# Substitutions in an antibody Fv against a YlxR domain-containing protein

The target is a YlxR domain-containing protein from Actinomycetes: MSGRTHARVCPERTCVGCRERAAKSDLLRIVVIEGECVPDDRGTLPGRGAYVHPALVCFDLAVRRRAFPRAFRAQGPLDTAAARRYVEQAAP

The starting binder is an antibody Fv: VH: QVQLVQSGAEVKKPGASVKVSCKAFGYTFTNYFIHWVRQAPGQGLEWVGWISPNSGNTNYAQKFQGRVTMTRDTSISTAYMELSRLRSDDTAVYYCARFVSSDSDDHIWGQGTMVTVSS VL: DIQMTQSPSSVSASVGDRVTIACRASESIDNYLNWYQQRPGKAPQLLIYAASNLASGVPSRFSGSGSGTDFTLTINSLQPEDFATYYCQQGYSFPATFGGGTKLEIK

The predicted pose of the binder on its target:
């Protein structure tokens, strides 16, 4: 990781909470594993990702808007507790 | 009971490195971030960074980028902070802490580790 | 980064007094504001979270108020054990940042 040279502009994603675009490196990637929203802070987990600012204002807005079920095409409720706990601790 | 226990005081010369340990007791170490906060003598609190013990992901304050490394060993529930190229203004008490979340008790702070940097 | 400004930097007061400490954020942080008490030689301890909620075991003479950018810690009927340094801290966005502290001294 250290010593890598950046040659290009970082990709952008849309925060599913506030709906604003940001550098991918500024956003938390979330994936779904067995009905659970899992924080993927290293970007290594397989599957479809949704991106959110690591701030509770954006995370709770995403939950209220049902952004995670829509992004993951879930047919049932998703458990967001682990992802929310991550966000709380990143900016306590 | 829940607590964080830190390694003992260190005296270092400028240019050296220091590694402070923080061992967690009484809770599931991988469920909660460990934050590092320092306090120079007579001064306020300054956030250094955090580590997620579950993933090993870290985030450092800009002024410490390139000089600080945070690691953990989940088999012994221990977090580490290493600060390199020490200078006299790195003299401080270094705390590890577990902060409040929606499903935890209160903030838990380690007892602090005094790091003195002098020639 | 969100800058947190505390005032005053120190205050002298007597047992029984009412003391007010201010904290201002450089941008809105809603109610994501914590207060800590630090006694000499000790680690800080959480006093108030989410601007106004008392942490477990904190006496009711402590109270917090405010939202947005302006926050206040109030100590009613000051006790000898309250002579300490008080810090505010925002938890709204990364990185977490602290105010400069307010030292409460006995008059």
């Amino acid at each position: 990781m250290s010593g890598r040279t950046h040659a290009r502009v970082c990709p952008e994603r849309t925060c599913v909470g506030c709906r604003e675009r940001a550098a991918k490196s500024d956003l938390l990637r979330i994936v779904v594993i067995e009905g659970e929203c899992v924080p993927d802070d290293r970007g290594t987990l397989p599957g479809r990702g949704a991106y959110v600012h690591p701030a509770l204002v954006c995370f709770d807005l995403a939950v209220r808007r049902r952004a995670f079920p829509r992004a993951f095409r879930a047919q049932g409720p998703l458990d967001t507790a682990a992802a929310r706990r991550y966000v709380e601790q990143a900016a306590p | 009971q829940v607590q964080l226990v830190q390694s003992g005081a260190e005296v270092k010369k400028p240019g050296a490195s220091v590694k402070v340990s923080c061992k967690a007791f009484g809770y599931t170490f991988t469920n909660y971030f460990i934050h590092w906060v320092r306090q120079a003598p007579g001064q306020g609190l300054e956030w250094v960074g955090w580590i997620s013990p579950n993933s090993g992901n870290t985030n450092y304050a800009q002024k410490f980028q390139g000089r600080v490394t945070m690691t953990r060993d989940t088999s012994i529930s221990t977090a580490y902070m290493e600060l390199s190229r020490l200078r006299s203004d790195d003299t401080a008490v270094y705390y590890c802490a577990r902060f409040v979340s929606s499903d935890s008790d209160d903030h838990i702070w380690g007892q602090g580790t005094m790091v003195t940097v002098s020639s | 980064d969100i800058q947190m400004t505390q005032s005053p930097s120190s205050v002298s007061a007597s047992v029984g007094d009412r003391v007010t400490i201010a904290c201002r954020a450089s941008e809105s942080i809603d109610n994501y504001l914590n207060w800590y008490q630090q006694r000499p030689g000790k680690a800080p301890q959480l006093l108030i979270y989410a601007a106004s909620n008392l942490a477990s075991g904190v006496p009711s003479r402590f109270s917090g108020s405010g939202s947005g950018t302006d926050f206040t810690l109030t100590i009613n009927s000051l006790q000898p054990e309250d002579f300490a340094t008080y810090y505010c801290q925002q938890g709204y966005s990364f990185p977490a940042t602290f105010g400069g502290g307010t030292k409460l001294e006995i008059k």

Binder residues are marked VH or VL, and unmarked residues belong to the target. Numbering is sequential along each chain, without an antibody scheme. All structures and effects on binding described here come from computation, and none has been measured.

The site centres on the end of the target sequence, where helical Tyr86, Glu88, Gln89 and Ala90 lead into Ala91 and Pro92. It also takes in Leu56 and Val57 on another helix, and Asp41 and Arg42 in a loop. At the start, VH covers the last helix and the Asp41 loop, VL meets Leu56 and Val57, and both reach Pro92.

## Trial 1: VH p.Asn31Glu + VH p.Phe99Leu

Q: VH Asn31 in CDR-H1 hydrogen-bonds through its backbone to Gln89, and VH Phe99 in CDR-H3 rests against Pro92. What happens with glutamate and leucine in their places?

A: The pair ranks better and becomes the incumbent, the design on which further substitutions are made. Both contacts persist, while VH Ser101 gains two hydrogen bonds to the Glu88 backbone and contact with Pro92. The smaller leucine may let CDR-H3 settle closer, but neither substitution can be credited alone.

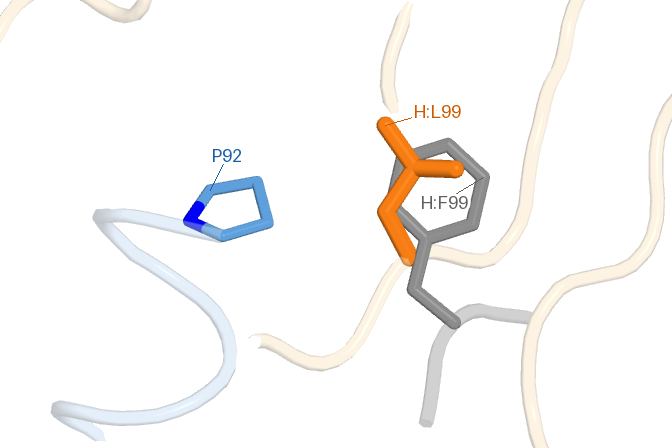
VH p.Phe99Leu beside Pro92, with the old side chain gray, the new one orange and the target blue. Here and below, any dashes link polar atoms that lie close in one sampled model; the text goes by what most predictions agree on, which may be fewer bonds.

## Trial 2: VH p.Leu99Asn

Q: VH Leu99 now lies against Pro92. How does a polar side chain of similar size compare?

A: It scores far below the incumbent. The model cannot place the complex reliably, so no new contacts can be read. Proline's nonpolar ring probably needs a hydrophobic neighbour, whereas an amide is costly to bury without partners.

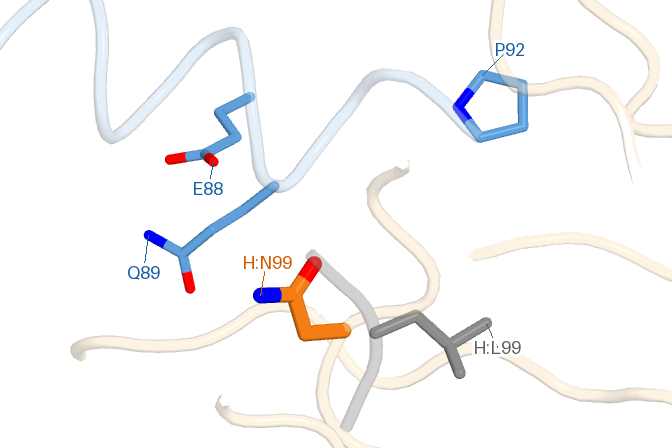
VH p.Leu99Asn with Glu88, Gln89 and Pro92.

## Trial 3: VL p.Tyr92Trp

Q: VL Tyr92 in CDR-L3 leans on Val57. What does a larger aromatic ring do here?

A: It is predicted to weaken binding greatly, so tyrosine stays. Tryptophan still meets Val57, but elsewhere VH Asn57 loses its hydrogen bond to Tyr86. The extra bulk may shift how the Fv sits.

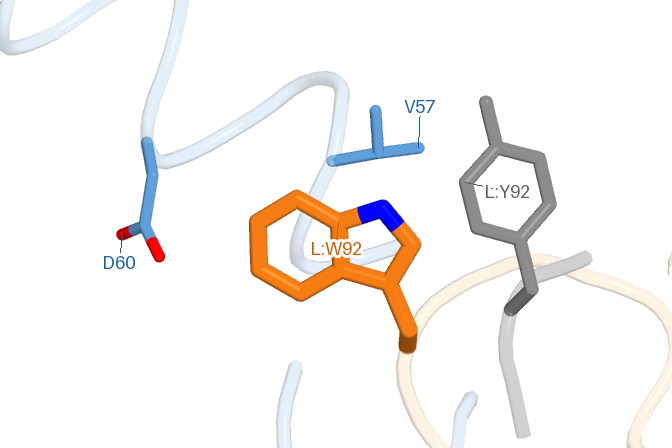
VL p.Tyr92Trp with Val57 and Asp60.

## Trial 4: VH p.His35Phe

Q: VH His35 in CDR-H1 hydrogen-bonds to the Gln89 backbone and contacts Pro92. How does phenylalanine fare?

A: The variant ranks far worse and is dropped. Its binding geometry is uncertain, but phenylalanine cannot supply histidine's hydrogen bond, which may leave a target backbone group buried and unpaired.

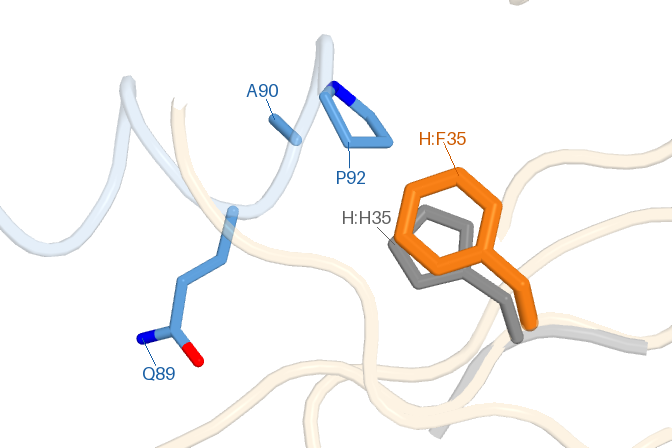
VH p.His35Phe, overlaid on the incumbent's pose, with Gln89, Ala90 and Pro92.

## Trial 5: VL p.Phe94Ser

Q: VL Phe94 in CDR-L3 only grazes Ala90. What follows from trading its ring for a small polar group?

A: Serine is expected to help and joins the incumbent. It makes no steady target contact, so contacts do not explain the gain. Possibly the ring was bulk that the interface made little use of.

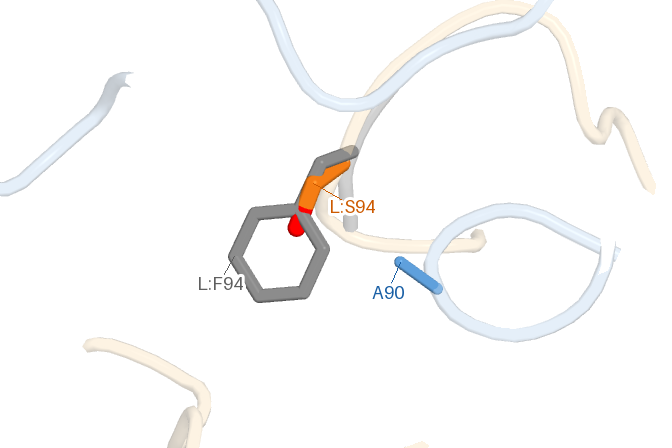
VL p.Phe94Ser near Ala90.

## Trial 6: VH p.Phe33Trp

Q: VH Phe33 in CDR-H1 nestles against Tyr86, Gln89 and Ala90, and its backbone hydrogen-bonds to Gln89. What is the effect of tryptophan?

A: The design scores far below the incumbent. Tryptophan keeps those contacts and adds a hydrogen bond to Tyr86, while VH Ser52 and VH Asn57 gain bonds to Asp41. However, VH Trp50 loses its hold on Ala90, VH Ser101 loses its backbone-to-backbone bond with Glu88, and VH Arg72 approaches the similarly charged Arg42. The larger ring seems to displace neighbours that matter more than the added bonds.

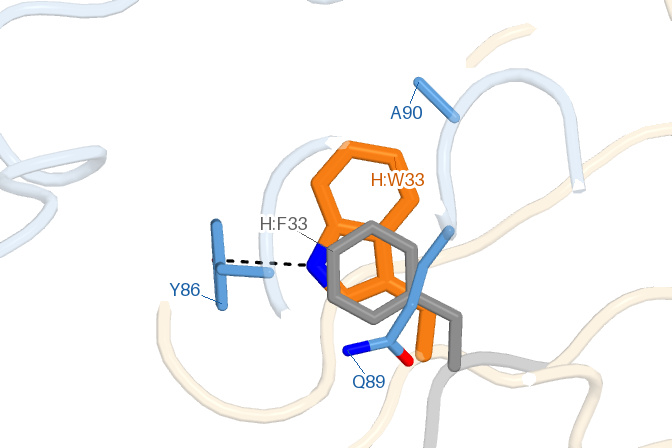
VH p.Phe33Trp with Tyr86, Gln89 and Ala90.

## Trial 7: VH p.His35Tyr

Q: VH His35 engages the Gln89 backbone and Pro92. What about tyrosine, a ring that carries a hydrogen-bonding group?

A: This is expected to hurt badly, and histidine remains. No dependable bound arrangement emerges. Taken with the phenylalanine result, this suggests a need for a compact ring with a well-placed polar atom; tyrosine's hydroxyl probably reaches too far.

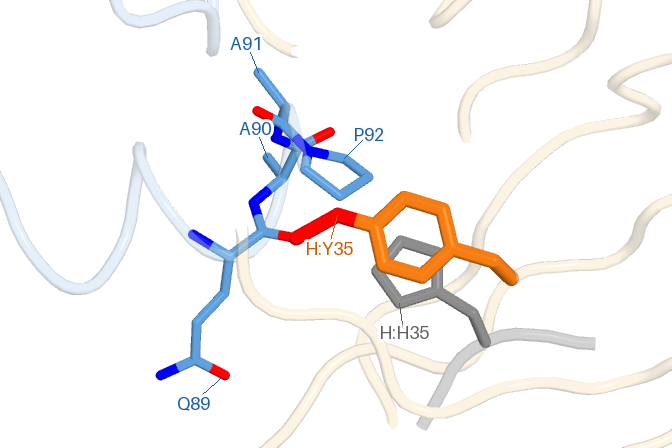
VH p.His35Tyr with Gln89, Ala90, Ala91 and Pro92.

## Trial 8: VH p.Ser101Asn

Q: VH Ser101 in CDR-H3 makes two hydrogen bonds to the Glu88 backbone and touches Glu88 and Pro92. Where does asparagine rank?

A: It ranks about level, leaving the incumbent unchanged. Asparagine keeps the backbone-to-backbone bond, reaches Leu56 and bonds to the Ala91 backbone. Serine's side-chain bond to Glu88 disappears, as does one from VH Ser102, so gains and losses plausibly cancel.

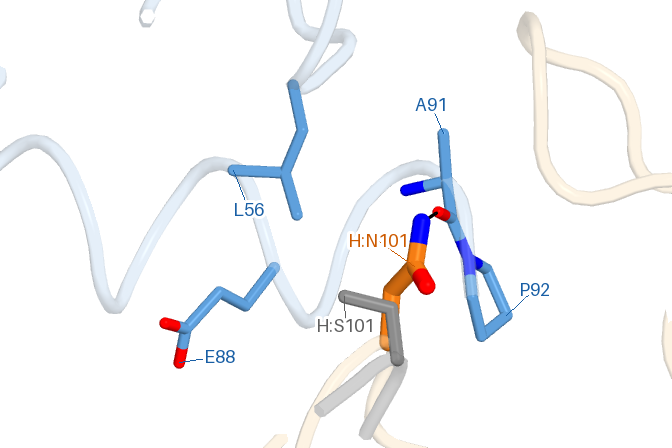
VH p.Ser101Asn with Leu56, Glu88, Ala91 and Pro92.

## Trial 9: VL p.Asp30Asn

Q: VL Asp30 in CDR-L1 brushes Val57. Does removing its charge matter?

A: Predicted binding is essentially unchanged, and aspartate stays. Asparagine makes the same faint contact, suggesting that this charge counts for little at the rim.

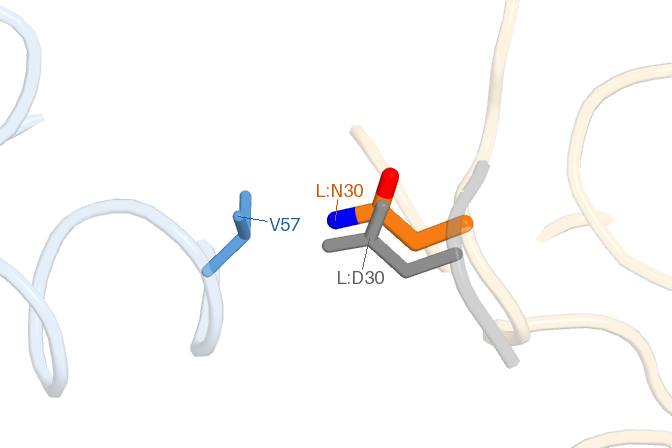
VL p.Asp30Asn near Val57.

## Trial 10: VH p.Phe33Arg

Q: VH Phe33 covers Tyr86, Gln89 and Ala90. What happens with a long, positively charged side chain?

A: Arginine ranks far worse and is set aside. The model finds no convincing way to seat the binder. This uncharged patch likely suits a phenyl ring and offers little compensation for burying a charge.

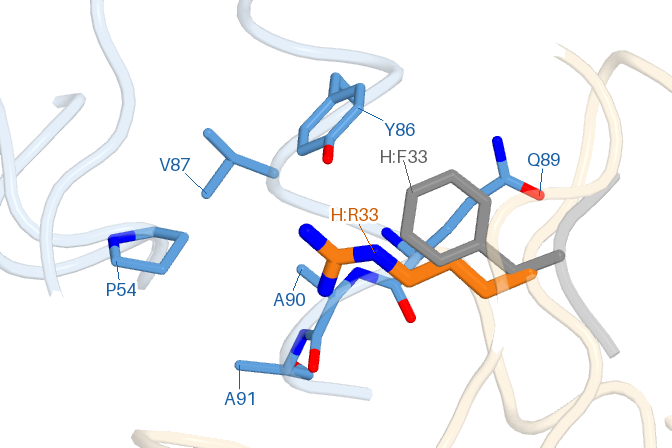
VH p.Phe33Arg, overlaid on the incumbent's pose, with nearby residues including Tyr86, Gln89 and Ala90.

## Trial 11: VH p.Val100Pro

Q: VH Val100 in CDR-H3 sits against Gln89. How does proline, with its constrained backbone, compare?

A: A large weakening of binding is predicted, so valine is kept. Proline merely skims Pro92, and VH Ser101 loses both bonds to Glu88 along with its Pro92 contact. VH Asp103 gains a salt bridge to Arg84 but also nears the negative Glu88. Proline probably bends the loop out of register with the helix end.

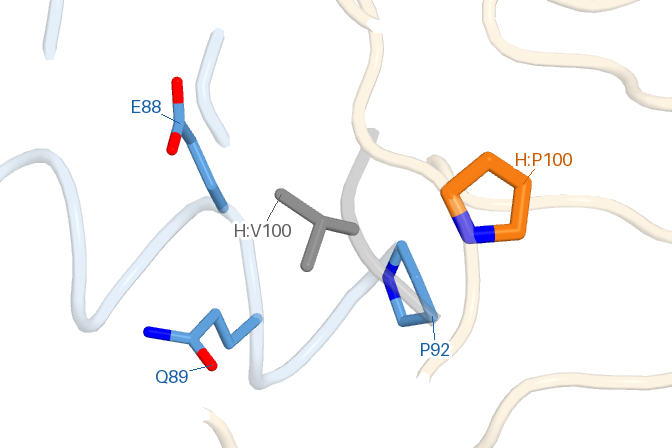
VH p.Val100Pro with Glu88, Gln89 and Pro92.

## Trial 12: VH p.Ser101Phe

Q: VH Ser101 touches Pro92 and bonds to Glu88 through both backbone and hydroxyl. What does phenylalanine do in its place?

A: It scores above the incumbent and is carried forward. The ring lies against Leu56 and Pro92, and the backbone bond to Glu88 survives, although the hydroxyl's bond and that of VH Ser102 are lost. Asparagine also reached Leu56 without a gain, so the broad nonpolar face is the likely advantage.

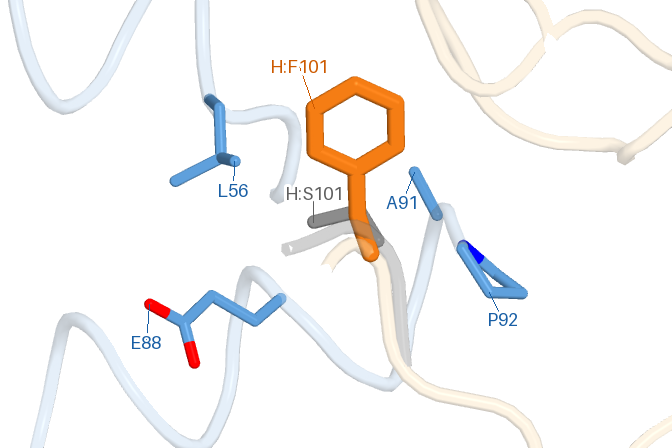
VH p.Ser101Phe with Leu56, Glu88, Ala91 and Pro92.

## Trial 13: VL p.Gln89Glu

Q: VL Gln89 in CDR-L3 hydrogen-bonds to the backbone of Pro92. How does glutamate, nearly identical in shape, fare?

A: It ranks far worse, with no trustworthy placement, and is discarded. Glutamine can donate a hydrogen bond, which charged glutamate cannot. Since Pro92 ends the modelled chain, its terminal carboxylate may also repel the new charge.

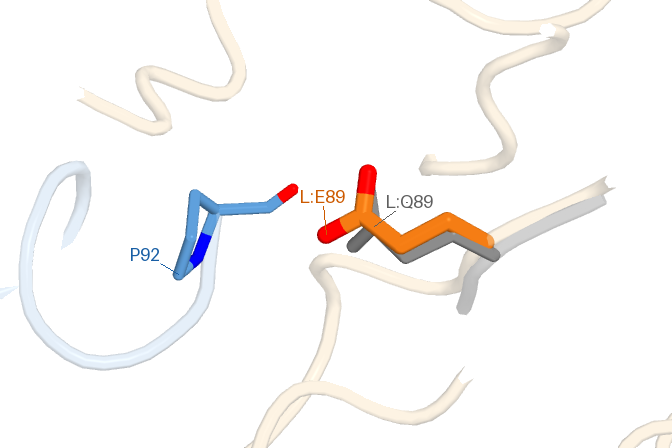
VL p.Gln89Glu, overlaid on the incumbent's pose, beside Pro92.

## Trial 14: VH p.Phe33Asn + VL p.Ser94Asn

Q: VH Phe33 presses on Tyr86, Gln89 and Ala90, while VL Ser94 now lightly touches Ala90 and Ala91. What if both become asparagine?

A: The pair is expected to hurt severely, and neither is retained. The bound geometry is unresolved. Loss of the VH ring is a plausible cause, given the other results there, but the two effects are not separated.

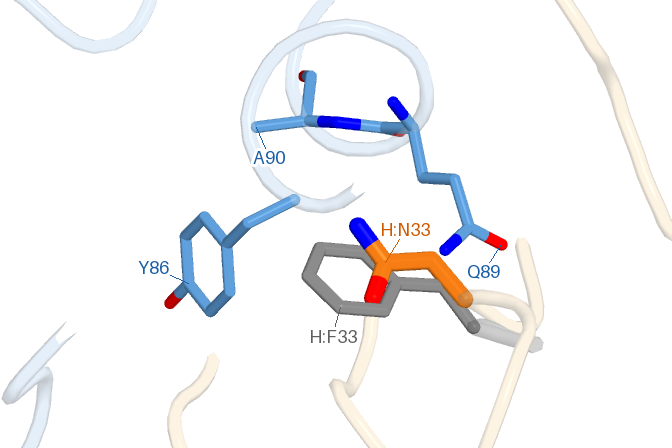
VH p.Phe33Asn, overlaid on the incumbent's pose, with Tyr86, Gln89 and Ala90.

## Trial 15: VH p.Phe33Asn + VH p.Phe101Trp

Q: VH Phe33 lies on the last helix, and VH Phe101 spans Leu56 and Pro92. What comes of pairing asparagine at the first with tryptophan at the second?

A: The combination scores far below the incumbent and yields no reliable complex. It shares VH p.Phe33Asn with the previous trial, which casts suspicion on that substitution and leaves the tryptophan's own effect unknown.

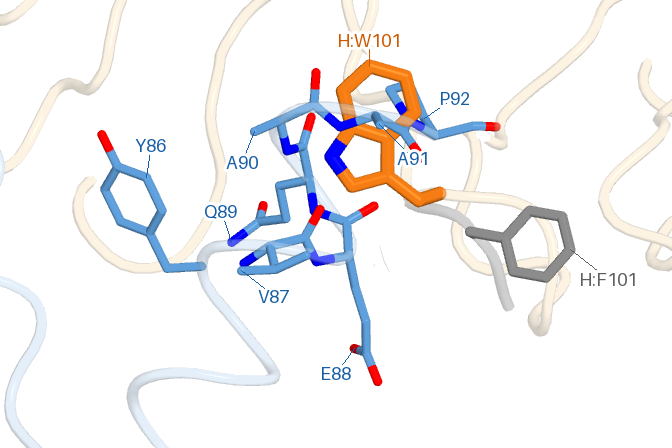
VH p.Phe101Trp, overlaid on the incumbent's pose, with Tyr86 through Pro92.

## Trial 16: VL p.Tyr32Phe + VL p.Gly91Asn

Q: VL Tyr32 in CDR-L1 contacts Leu56 and Val57, and VL Gly91 in CDR-L3 just reaches Ala91 and Pro92. What results from removing the hydroxyl of one and giving the other a side chain?

A: The pair is predicted to weaken binding sharply and is not adopted. VL Phe32 holds only Leu56, while VL Asn91 meets Pro92. CDR-H2 rearranges around Asp41, and the bonds from VH Glu31 to Gln89 and VH Asn57 to Tyr86 vanish. Filling the space beside glycine may nudge the target, though the missing hydroxyl could also contribute.

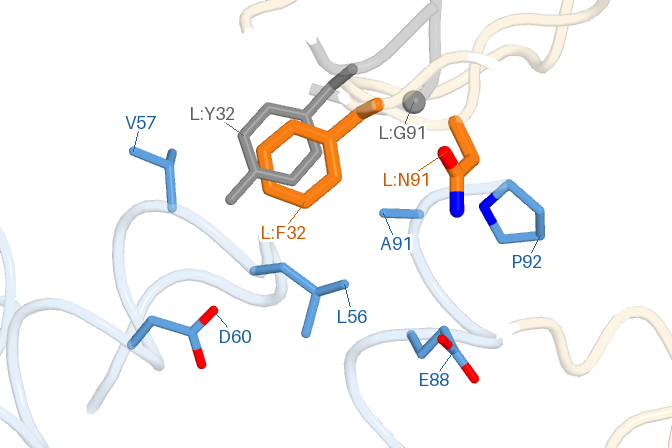
VL p.Tyr32Phe + VL p.Gly91Asn with nearby residues including Leu56, Val57, Ala91 and Pro92.

## The resulting design

The best design carries VH p.Asn31Glu + VH p.Phe99Leu + VH p.Ser101Phe + VL p.Phe94Ser. It ranks far better than the start, and its interface is modelled with confidence.

Its sequence is: VH: QVQLVQSGAEVKKPGASVKVSCKAFGYTFTEYFIHWVRQAPGQGLEWVGWISPNSGNTNYAQKFQGRVTMTRDTSISTAYMELSRLRSDDTAVYYCARLVFSDSDDHIWGQGTMVTVSS VL: DIQMTQSPSSVSASVGDRVTIACRASESIDNYLNWYQQRPGKAPQLLIYAASNLASGVPSRFSGSGSGTDFTLTINSLQPEDFATYYCQQGYSSPATFGGGTKLEIK

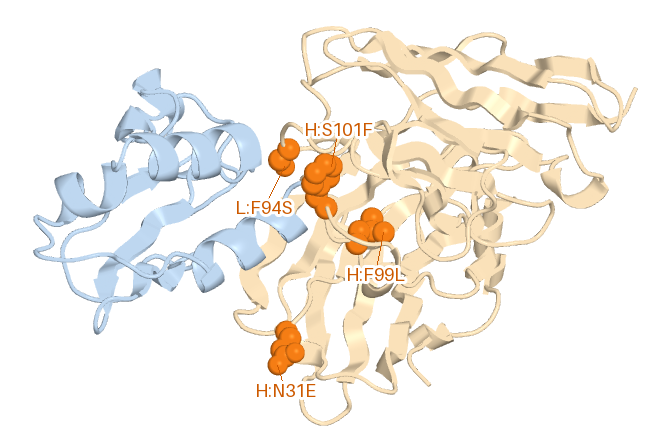
The whole final complex, with the target pale blue, the binder pale orange and the side chains that differ from the start as orange spheres.

## What this target wants from a binder

The predictions favor nonpolar side chains fitted around the target's last residues: phenylalanine at VH 33 against Tyr86, Gln89 and Ala90, a hydrophobic residue such as leucine at VH 99 against Pro92, valine at VH 100 against Gln89, and phenylalanine at VH 101 bridging Leu56 and Pro92. VL Tyr32 and VL Tyr92 cover the Leu56 and Val57 patch, while serine is preferred to phenylalanine at VL 94.

They also favor hydrogen bonds to the target's backbone, from VH His35 to Gln89, VH Trp50 to Ala90, VL Asn34 and VL Gln89 to Pro92, and the VH 101 backbone to Glu88. To one side, VH Ser55 bonds to Asp41 and VH Asn57 to Tyr86.

The changes predicted to be worth avoiding are larger rings at VH 33, VH 35 and VL 92, polar or charged replacements at VH 33 and VH 99, proline at VH 100, and a negative charge at VL 89. In these models, added contacts are a poor trade when they disturb the backbone hydrogen bonds at the end of the helix.